The target is intraflagellar transport protein 80 homolog.

Target sequence: MLRSTLAQQGTPVYSVAWGPDSEKVLYTSGKQLIIKPLQPNAKVLQWKAHDGVILKVDWNSVNDLILSAGEDCKYKVWDSYGRLLYSSQPHEYPVTSVAWALDGELFAVGS

Starting nanobody, numbered sequentially along the chain: QVQLQESGGGLVQAGGSLRLSCAASGTDFSSATAGWYRQAPGKERELVAGITGTGRTNYADSVKGRFTISRDNAKNTVYLQMNSLKPEDTAVYYCAVKVFIGGSPNPFSTYWGQGTQVTVSS

Backbone model:
Amino acid sequence: MLRSTLAQQGTPVYSVAWGPDSEKVLYTSGKQLIIKPLQPNAKVLQWKAHDGVILKVDWNSVNDLILSAGEDCKYKVWDSYGRLLYSSQPHEYPVTSVAWALDGELFAVGS
Amino acid sequence: QVQLQESGGGLVQAGGSLRLSCAASGTDFSSATAGWYRQAPGKERELVAGITGTGRTNYADSVKGRFTISRDNAKNTVYLQMNSLKPEDTAVYYCAVKVFIGGSPNPFSTYWGQGTQVTVSS
């Protein structure tokens, strides 16, 4: 089996997540989130999501929502079009971990 | 106040069609997940069809190919087009909308309509 090589520039990718049906990949690039479809020549969605380096993402297949978290001490929730649904109050420390429950009904965050 | 109002139910002969509507008020549902559920007498409520805020759909196997869920975000309305209806589709149909309200531990709030009766005669 072959791993996919998704980030080719000098900016580190700190976190990746598959979208529903494994059709798209979400990954971090500094303060930005990138959604790249696997289909060749399909349009890439990219937007500034945080005011600090993004450390973790998760994309739940049931609710089709994206969690992101990073060095701006916040977690955020987005839809798969990159629309912001929720931005947390700042935590005391960077938010380093986020995860959806498998059924998409709950999530957890950690610093 | 979030309120959901279903309409479009009724009596129809087998093979016929109905279109259910669910009009939402009291919040912007454009990013919310919506769905149609049904409950026949003596049975548990079951998911019929769901649609995410970005338009991804899912269907119960028993209705796949016959029912189509859609949404019109400008009208805050979710639709269920029901074709090739069968007597076993007879049930009360409920609209539900799941809204991300933020926070923890319960980051979603689910709102339900009052239900609309669908009766399919043979």

The structures and binding effects described here, however plausible, were computed rather than measured.

## Round 1: Gly103→Met

The Gly103→Met variant was predicted to bind more weakly than the starting design. Gly103, in CDR3, had only grazed the target's Tyr75, Tyr86 and Phe107. Methionine might have been expected to settle against those rings, but the variant could not be placed reliably on the target, leaving the cause unclear.

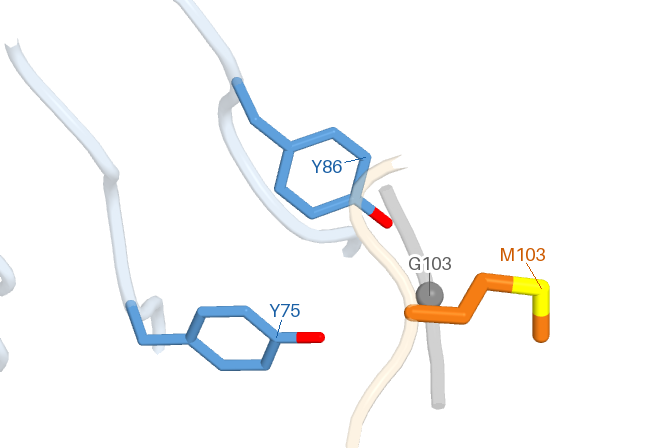
Gly103→Met near the target's Tyr75 and Tyr86, with the old side chain in gray, the new one in orange and target residues in blue. The close-ups each come from a single predicted structure, whose polar contacts are dashed; a bond that most other predictions lack is treated as absent in the text.

## Round 2: Gly53→Arg + Phe100→Trp

The computed call for Gly53→Arg + Phe100→Trp was a large drop in binding. CDR2's Gly53 had brushed the target's Arg83, while CDR3's Phe100 had packed against its Val77, Tyr86 and Phe107. No dependable pose emerged. Either charge repulsion from Arg83 or crowding by the larger indole ring could have been responsible.

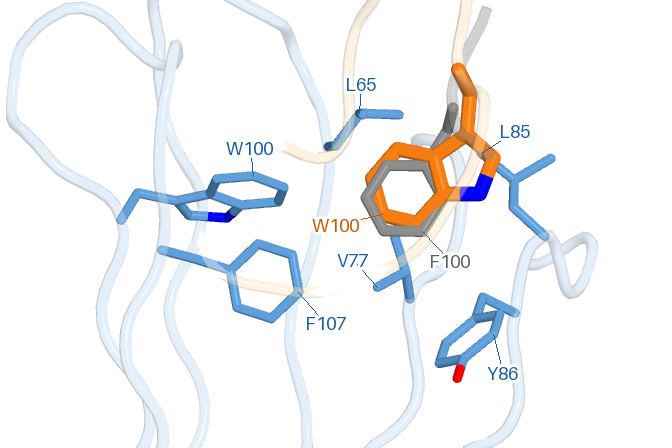
Phe100→Trp with the target's Val77, Leu85, Tyr86 and Phe107.

## Round 3: Ser30→Val + Thr52→Ala + Gly102→Val

Against the target, Ser30→Val + Thr52→Ala + Gly102→Val made for a much worse predicted binder. Thr52 in CDR2 had rested on the target's Asp64, whereas Ser30 in CDR1 and Gly102 in CDR3 had only skimmed its Arg83 and Tyr86, respectively. With the variant's placement uncertain, lost packing at 52 could not be separated from strain caused by the branched valines.

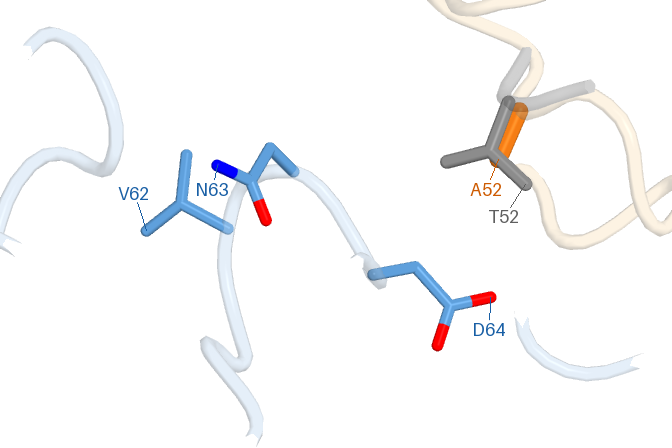
Thr52→Ala, laid onto the earlier design's pose, beside the target's Val62, Asn63 and Asp64.

## Round 4: Thr54→Ile + Arg56→Trp + Lys98→Tyr

The binder bearing Thr54→Ile + Arg56→Trp + Lys98→Tyr fell far short of the running best in predicted binding. In CDR2, Thr54 had hydrogen-bonded to the target's Asp64 and Ser80, and Arg56 had formed a salt bridge with its Asp21. CDR3's Lys98 had paired with the target's Glu105. Removing the threonine hydroxyl and both positive charges together may have cost too much on this acidic surface, though there was no trustworthy pose to inspect.

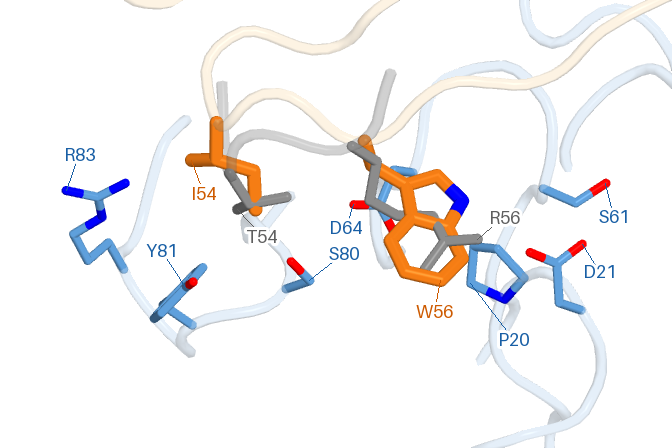
Arg56→Trp and Thr54→Ile with the target's Pro20, Asp21, Asp64, Ser80 and Tyr81.

## Round 5: Gly53→Val + Thr54→Ala

Think of Gly53→Val + Thr54→Ala as roughly neutral for predicted binding. Ala54 still packed on the target's Tyr81 but lacked the threonine's hydrogen bonds, and the binder's Ser31 came off the target's Leu85. Val53 lightly touched the target's Leu65, Asp79, Arg83 and Leu85, where glycine had reached only Arg83. Either that compensated or Thr54's bonds mattered less than they appeared to. The starting design remained the running best.

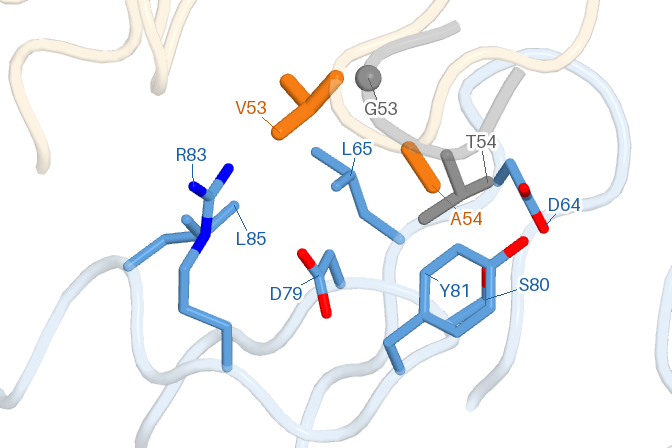
Thr54→Ala and Gly53→Val with the target's Asp64, Asp79, Tyr81, Arg83 and Leu85.

## Round 6: Gly103→Trp

In the Gly103→Trp variant, modelled recognition of the target was essentially unchanged. Tryptophan packed on the target's Phe107, where glycine had only grazed the aromatic patch. Since this larger residue was tolerated, size alone seemed unlikely to explain the methionine result. The added packing brought no clear benefit, and the mutation was not kept.

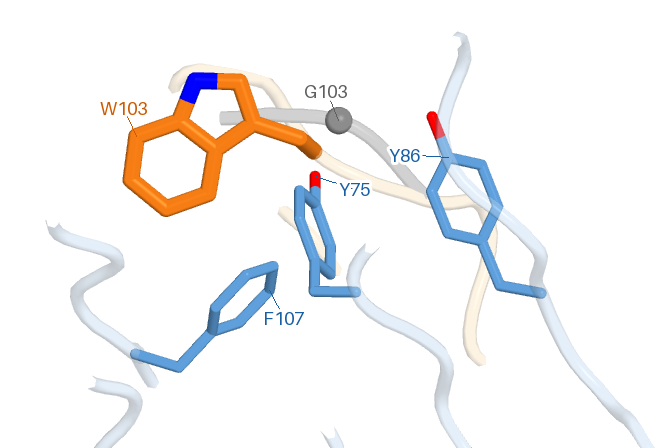
Gly103→Trp with the target's Tyr75, Tyr86 and Phe107.

## Round 7: Ser31→Tyr + Gly53→Glu + Gly102→Leu

The Ser31→Tyr + Gly53→Glu + Gly102→Leu variant was predicted to bind far more weakly than the running best. CDR1's Ser31 had packed on the target's Leu85, and the glycines had lain lightly against its Arg83 and Tyr86. No convincing complex formed. Each loop had gained bulk, and Glu53 brought negative charge near the target's Asp79, so several explanations remained open.

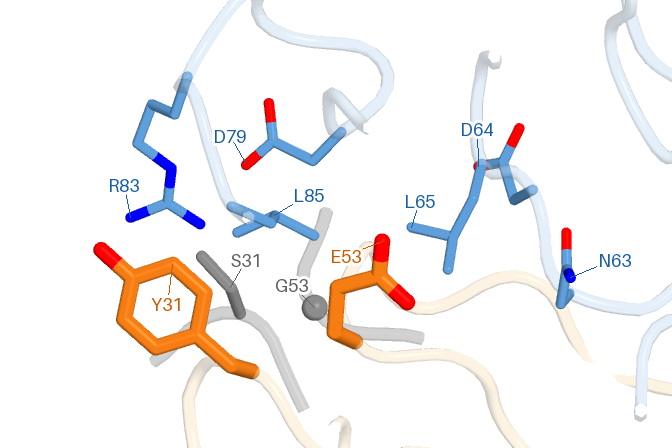
Ser31→Tyr and Gly53→Glu with the target's Asp64, Asp79, Arg83 and Leu85.

## Round 8: Arg56→Leu + Pro105→Gly

For Arg56→Leu + Pro105→Gly, the call was that predicted binding went up, and this became the running best. Leu56 gave up arginine's salt bridge to the target's Asp21 and its contact with Asp64, but kept the packing on Pro20, a natural partner for an aliphatic side chain. Gly105 in CDR3 just brushed the target's Leu106, as proline had. Elsewhere, the binder's Ser30 gained a backbone hydrogen bond to the target's Arg83. The salt bridge was apparently dispensable, but the gain could have come from either leucine or a more flexible CDR3.

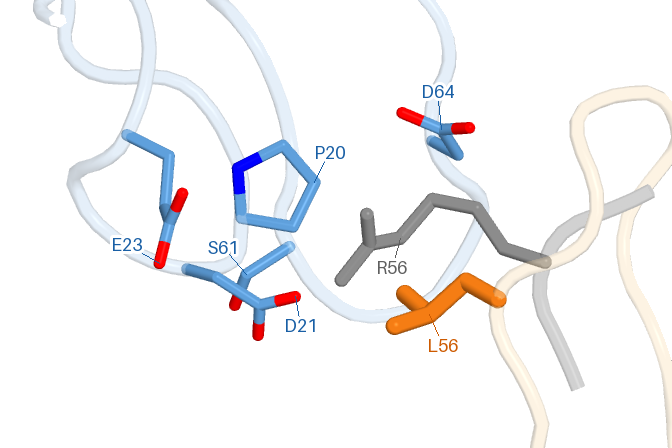
Arg56→Leu with the target's Pro20, Asp21 and Asp64.

## Round 9: Thr52→Gln

Thr52→Gln made for a far worse binder in the prediction. Threonine had packed against the target's Asp64, and with glutamine the nanobody found no reliable placement. This single mutation marked 52 as a sensitive position, perhaps because a long, flexible side chain fitted poorly so close to the target.

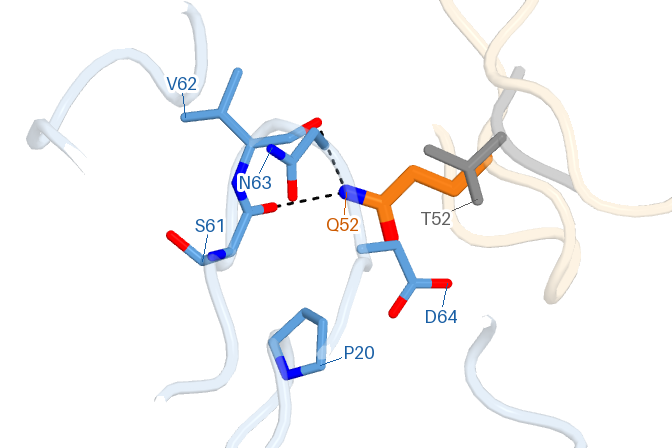
Thr52→Gln with the target's Val62, Asn63 and Asp64.

## Round 10: Ser31→Thr + Thr52→Pro + Phe100→Ile

The binder bearing Ser31→Thr + Thr52→Pro + Phe100→Ile outperformed the running best in predicted binding and replaced it. Ser31 had by now been hydrogen-bonding to the target's Asp79 and Arg83; Thr31 instead packed on Arg83 and Leu85. Pro52 kept the contact with the target's Asp64 and added Asn63. Ile100 retained the target's Val77 and Tyr86, exchanging its Trp100 and Phe107 for Leu85.

The binder's Ser104 also came to rest on the target's Phe107, while Thr54 lost its hydrogen bond to Ser80. Close packing by compact side chains may have outweighed the lost hydrogen bonds, but no one mutation could be credited.

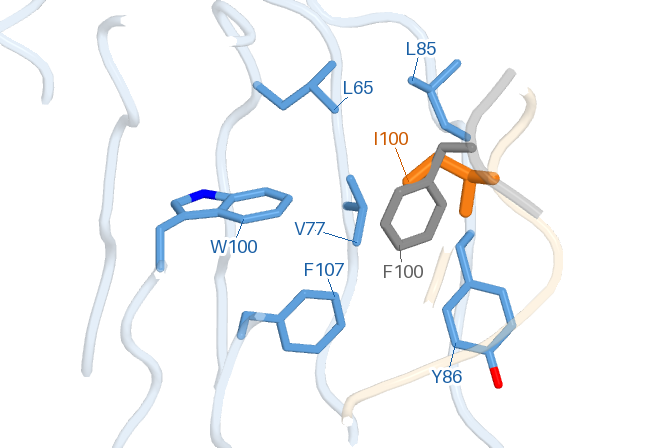
Phe100→Ile with the target's Val77, Leu85, Tyr86, Trp100 and Phe107.

## Round 11: Thr31→Tyr + Pro52→His + Ile100→Gly

Thr31→Tyr + Pro52→His + Ile100→Gly amounted to a major downgrade in computed binding, and its pose was unresolved. Aromatic rings replaced the compact residues lying against the target's Arg83 and Leu85 and its Asn63 and Asp64. Glycine removed the side chain that had covered the target's Val77, Leu85 and Tyr86. Crowding, an emptied hydrophobic contact or both could explain the loss.

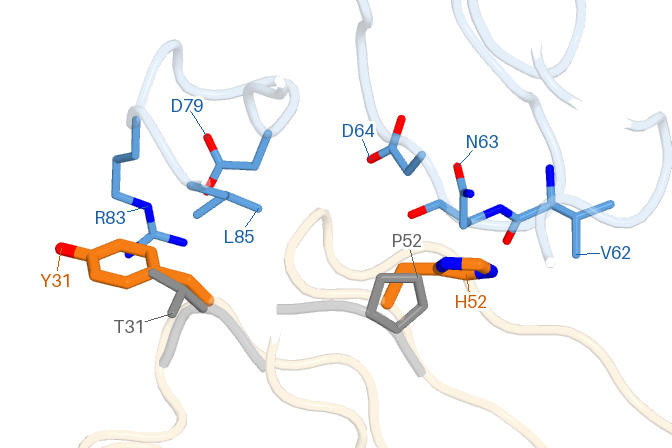
Pro52→His and Thr31→Tyr, laid onto the earlier design's pose, with the target's Asn63, Asp64, Arg83 and Leu85.

## Round 12: Ser30→Gly + Gly103→Thr + Phe108→Glu

In the Ser30→Gly + Gly103→Thr + Phe108→Glu variant, predicted recognition was much poorer. Ser30 had made a backbone hydrogen bond to the target's Arg83, and Gly103 had made only glancing contacts. CDR3's Phe108 had packed on the target's Leu65, Trp100 and Glu105. A carboxylate among hydrophobic residues and beside another glutamate was the obvious suspect, but neither a credible pose nor a single mutant was available to confirm it.

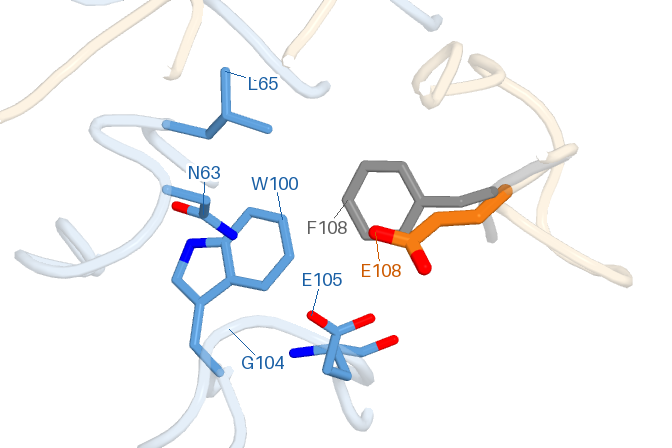
Phe108→Glu, laid onto the earlier design's pose, with the target's Leu65, Trp100 and Glu105.

## Round 13: Gly103→Tyr

The Gly103→Tyr variant was predicted to bind more tightly than the running best, and was carried forward. Tyrosine itself, like glycine, only grazed the target's Tyr75, Tyr86 and Phe107. The changes were in its neighbors: Gly102 gained a backbone hydrogen bond to the target's Tyr75, Ser104 formed a backbone-to-backbone hydrogen bond with its Phe107, and Pro107 packed on its Glu105. Ile100 lost its packing on the target's Tyr86.

Tyrosine probably favored a loop shape that presented the backbone well. The contacts did not reveal why methionine and tryptophan had not helped, although both were tried in the starting design.

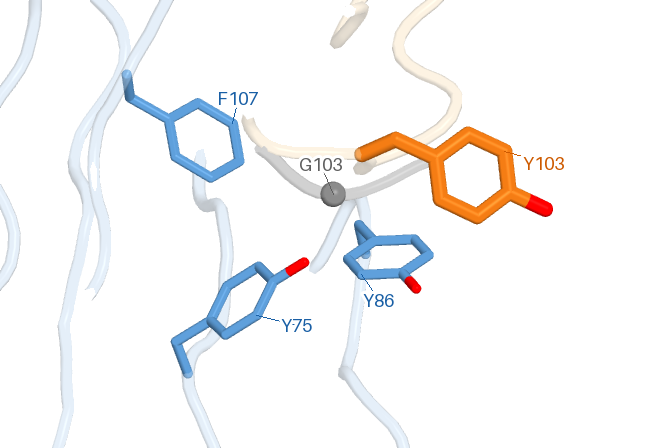
Gly103→Tyr with the target's Tyr75, Tyr86 and Phe107.

## Round 14: Thr33→Ser + Pro52→Asn + Ser104→Tyr

With Thr33→Ser + Pro52→Asn + Ser104→Tyr, the call was that predicted binding went down. Position 33 in CDR1 had no steady target contact before or after. Asn52 only skimmed the target's Asn63 and Asp64, where proline had packed. Tyr104 lay on the target's Phe107 and Val109 but lacked serine's backbone pairing. A backbone hydrogen bond to the target's Arg83 now came from Gly53 instead of Ser30, and Leu56 left the target's Pro20. The extra aromatic packing seemingly could not offset the loosened contacts.

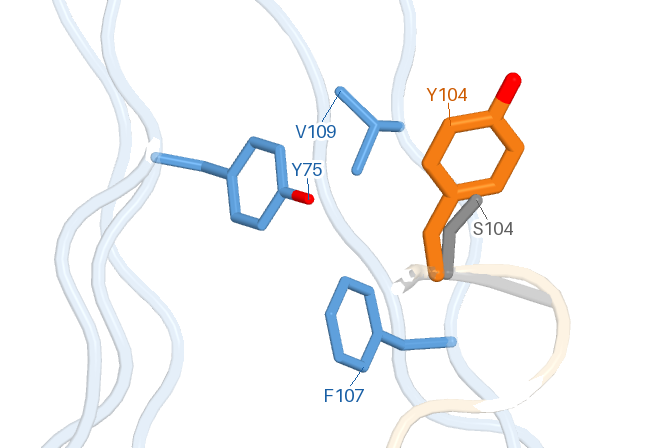
Ser104→Tyr with the target's Tyr75, Phe107 and Val109.

## Round 15: Leu56→Tyr + Ile101→Arg + Gly102→Ser

Against this target, Leu56→Tyr + Ile101→Arg + Gly102→Ser gave a much worse modelled binder. Tyr56 packed on the target's Pro20 and Asp64, as leucine by then did. In CDR3, Arg101 lost isoleucine's faint contact with the target's Tyr86. Ser102 and Ile100 both packed on that ring, but position 102 no longer hydrogen-bonded to the target's Tyr75. Ser104 also lost its backbone pairing with the target's Phe107, and Pro107 came off its Leu106, suggesting that the trouble lay in a displaced CDR3.

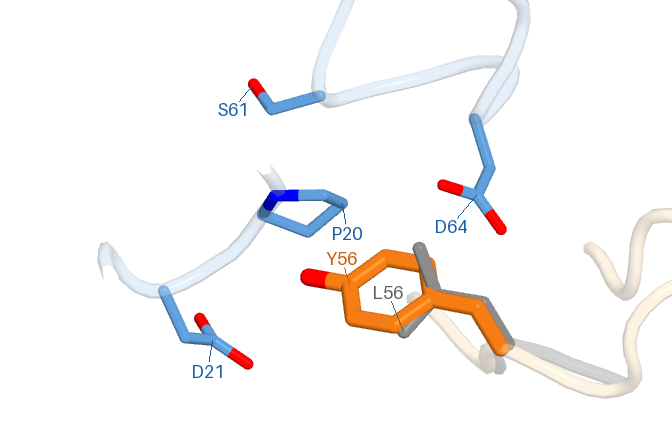
Leu56→Tyr with the target's Pro20, Asp21, Ser61 and Asp64.

## Round 16: Asn58→Gly + Ser104→Thr + Phe108→Val

The binder bearing Asn58→Gly + Ser104→Thr + Phe108→Val badly underperformed the running best in predicted binding. Asn58 in CDR2 had only brushed the target's Val62, whereas Ser104 had paired with its Phe107 and Phe108 had covered its Leu65 and Trp100. Valine may have been too small to replace the ring, or branched threonine may have disturbed the backbone. No reliable structure was obtained to tell these apart.

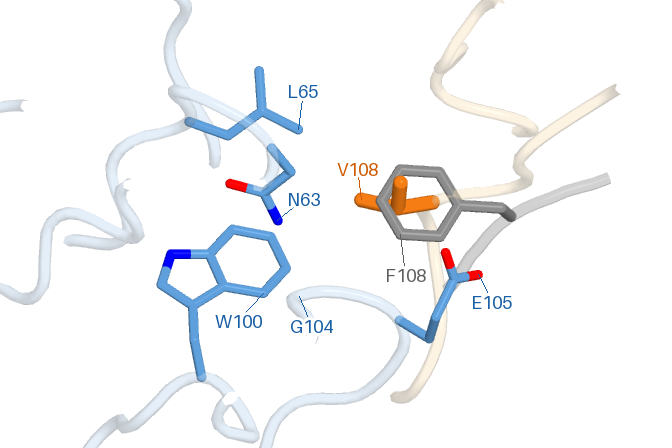
Phe108→Val with the target's Leu65, Trp100 and Glu105.

## Round 17: Thr54→Gln + Ser104→Thr + Asn106→Trp

Think of Thr54→Gln + Ser104→Thr + Asn106→Trp as a steep downgrade to predicted binding. Thr54 had nestled against the target's Asp79, Ser80 and Tyr81, hydrogen-bonding to Asp64 and, through backbone, to Tyr81. CDR3's Asn106 had merely grazed the target's Leu106. The pose was again indeterminate. Thr104 recurred from the previous round, but the added bulk at 54 or 106 was also a plausible cause.

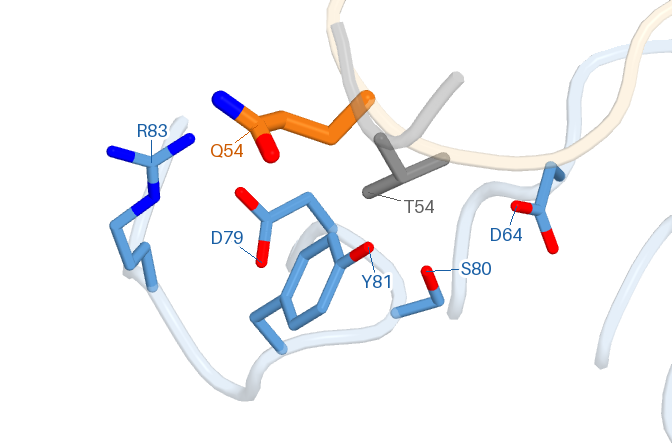
Thr54→Gln with the target's Asp64, Asp79, Ser80 and Tyr81.

## Round 18: Leu56→Tyr + Ile101→Thr + Gly102→Gln

In the Leu56→Tyr + Ile101→Thr + Gly102→Gln variant, computed recognition was far poorer. Tyr56 kept leucine's contacts and added packing and a hydrogen bond to the target's Asp21. Thr101 had no steady contact, however, and Gln102 only brushed the target's Tyr86, without glycine's bond to Tyr75. Ser104 lost both its packing and its backbone pairing with the target's Phe107. As in round 15, changing 101 and 102 coincided with lost CDR3 backbone bonds, although Tyr56 was present both times and could not be cleared.

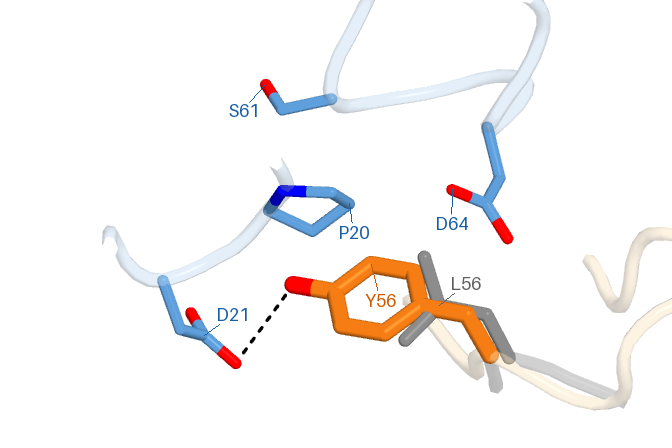
Leu56→Tyr beside the target's Pro20, Asp21, Ser61 and Asp64.

## The final design

The best design came from round 13 and carried Ser31→Thr + Thr52→Pro + Arg56→Leu + Phe100→Ile + Gly103→Tyr + Pro105→Gly. It was predicted to bind far better than the start, with moderate confidence in the modelled interface.

Final sequence: QVQLQESGGGLVQAGGSLRLSCAASGTDFSTATAGWYRQAPGKERELVAGIPGTGLTNYADSVKGRFTISRDNAKNTVYLQMNSLKPEDTAVYYCAVKVIIGYSGNPFSTYWGQGTQVTVSS

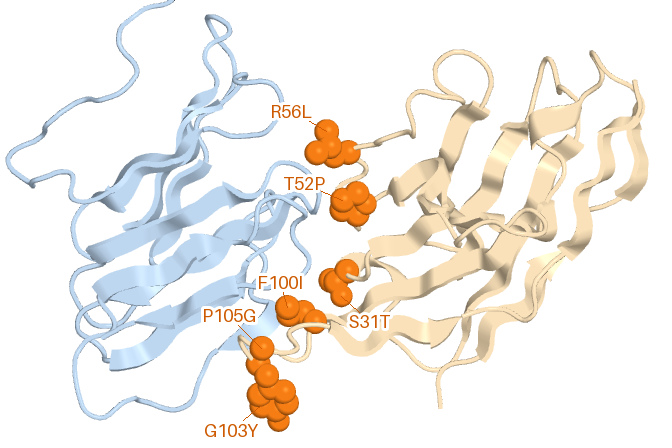
The whole final complex, with the target in pale blue, the binder in pale orange and the side chains that differ from the start as orange spheres.

## What the target wants

The predictions favored a CDR3 whose backbone could meet the target's strands, with Gly102 bonded to the target's Tyr75 and Ser104 paired with its Phe107. Tyr103, the only mutation to improve predicted binding on its own, appeared to support that arrangement. Around it, the best design placed hydrophobic Ile100 on the target's Val77 and Leu85, Pro107 on its Leu106 and Phe107, aromatic Phe108 on its Leu65 and Trp100, and positive Lys98 against its Glu105.

In CDR1 and CDR2, the predictions favored compact side chains: Thr31 on the target's Arg83 and Leu85, Pro52 on its Asn63 and Asp64, and a small residue at 54 beside its Tyr81. Ser30 added a backbone bond to the target's Arg83, and Leu56 served on its Pro20 without a salt bridge.

The clearest things to avoid were glutamine at 52 and, in the starting design, methionine at 103. Every variant that altered Gly102, Ser104 or Phe108, or put tyrosine at 31, was also predicted to bind worse, but these changes always came with others, so they are cautions rather than isolated effects.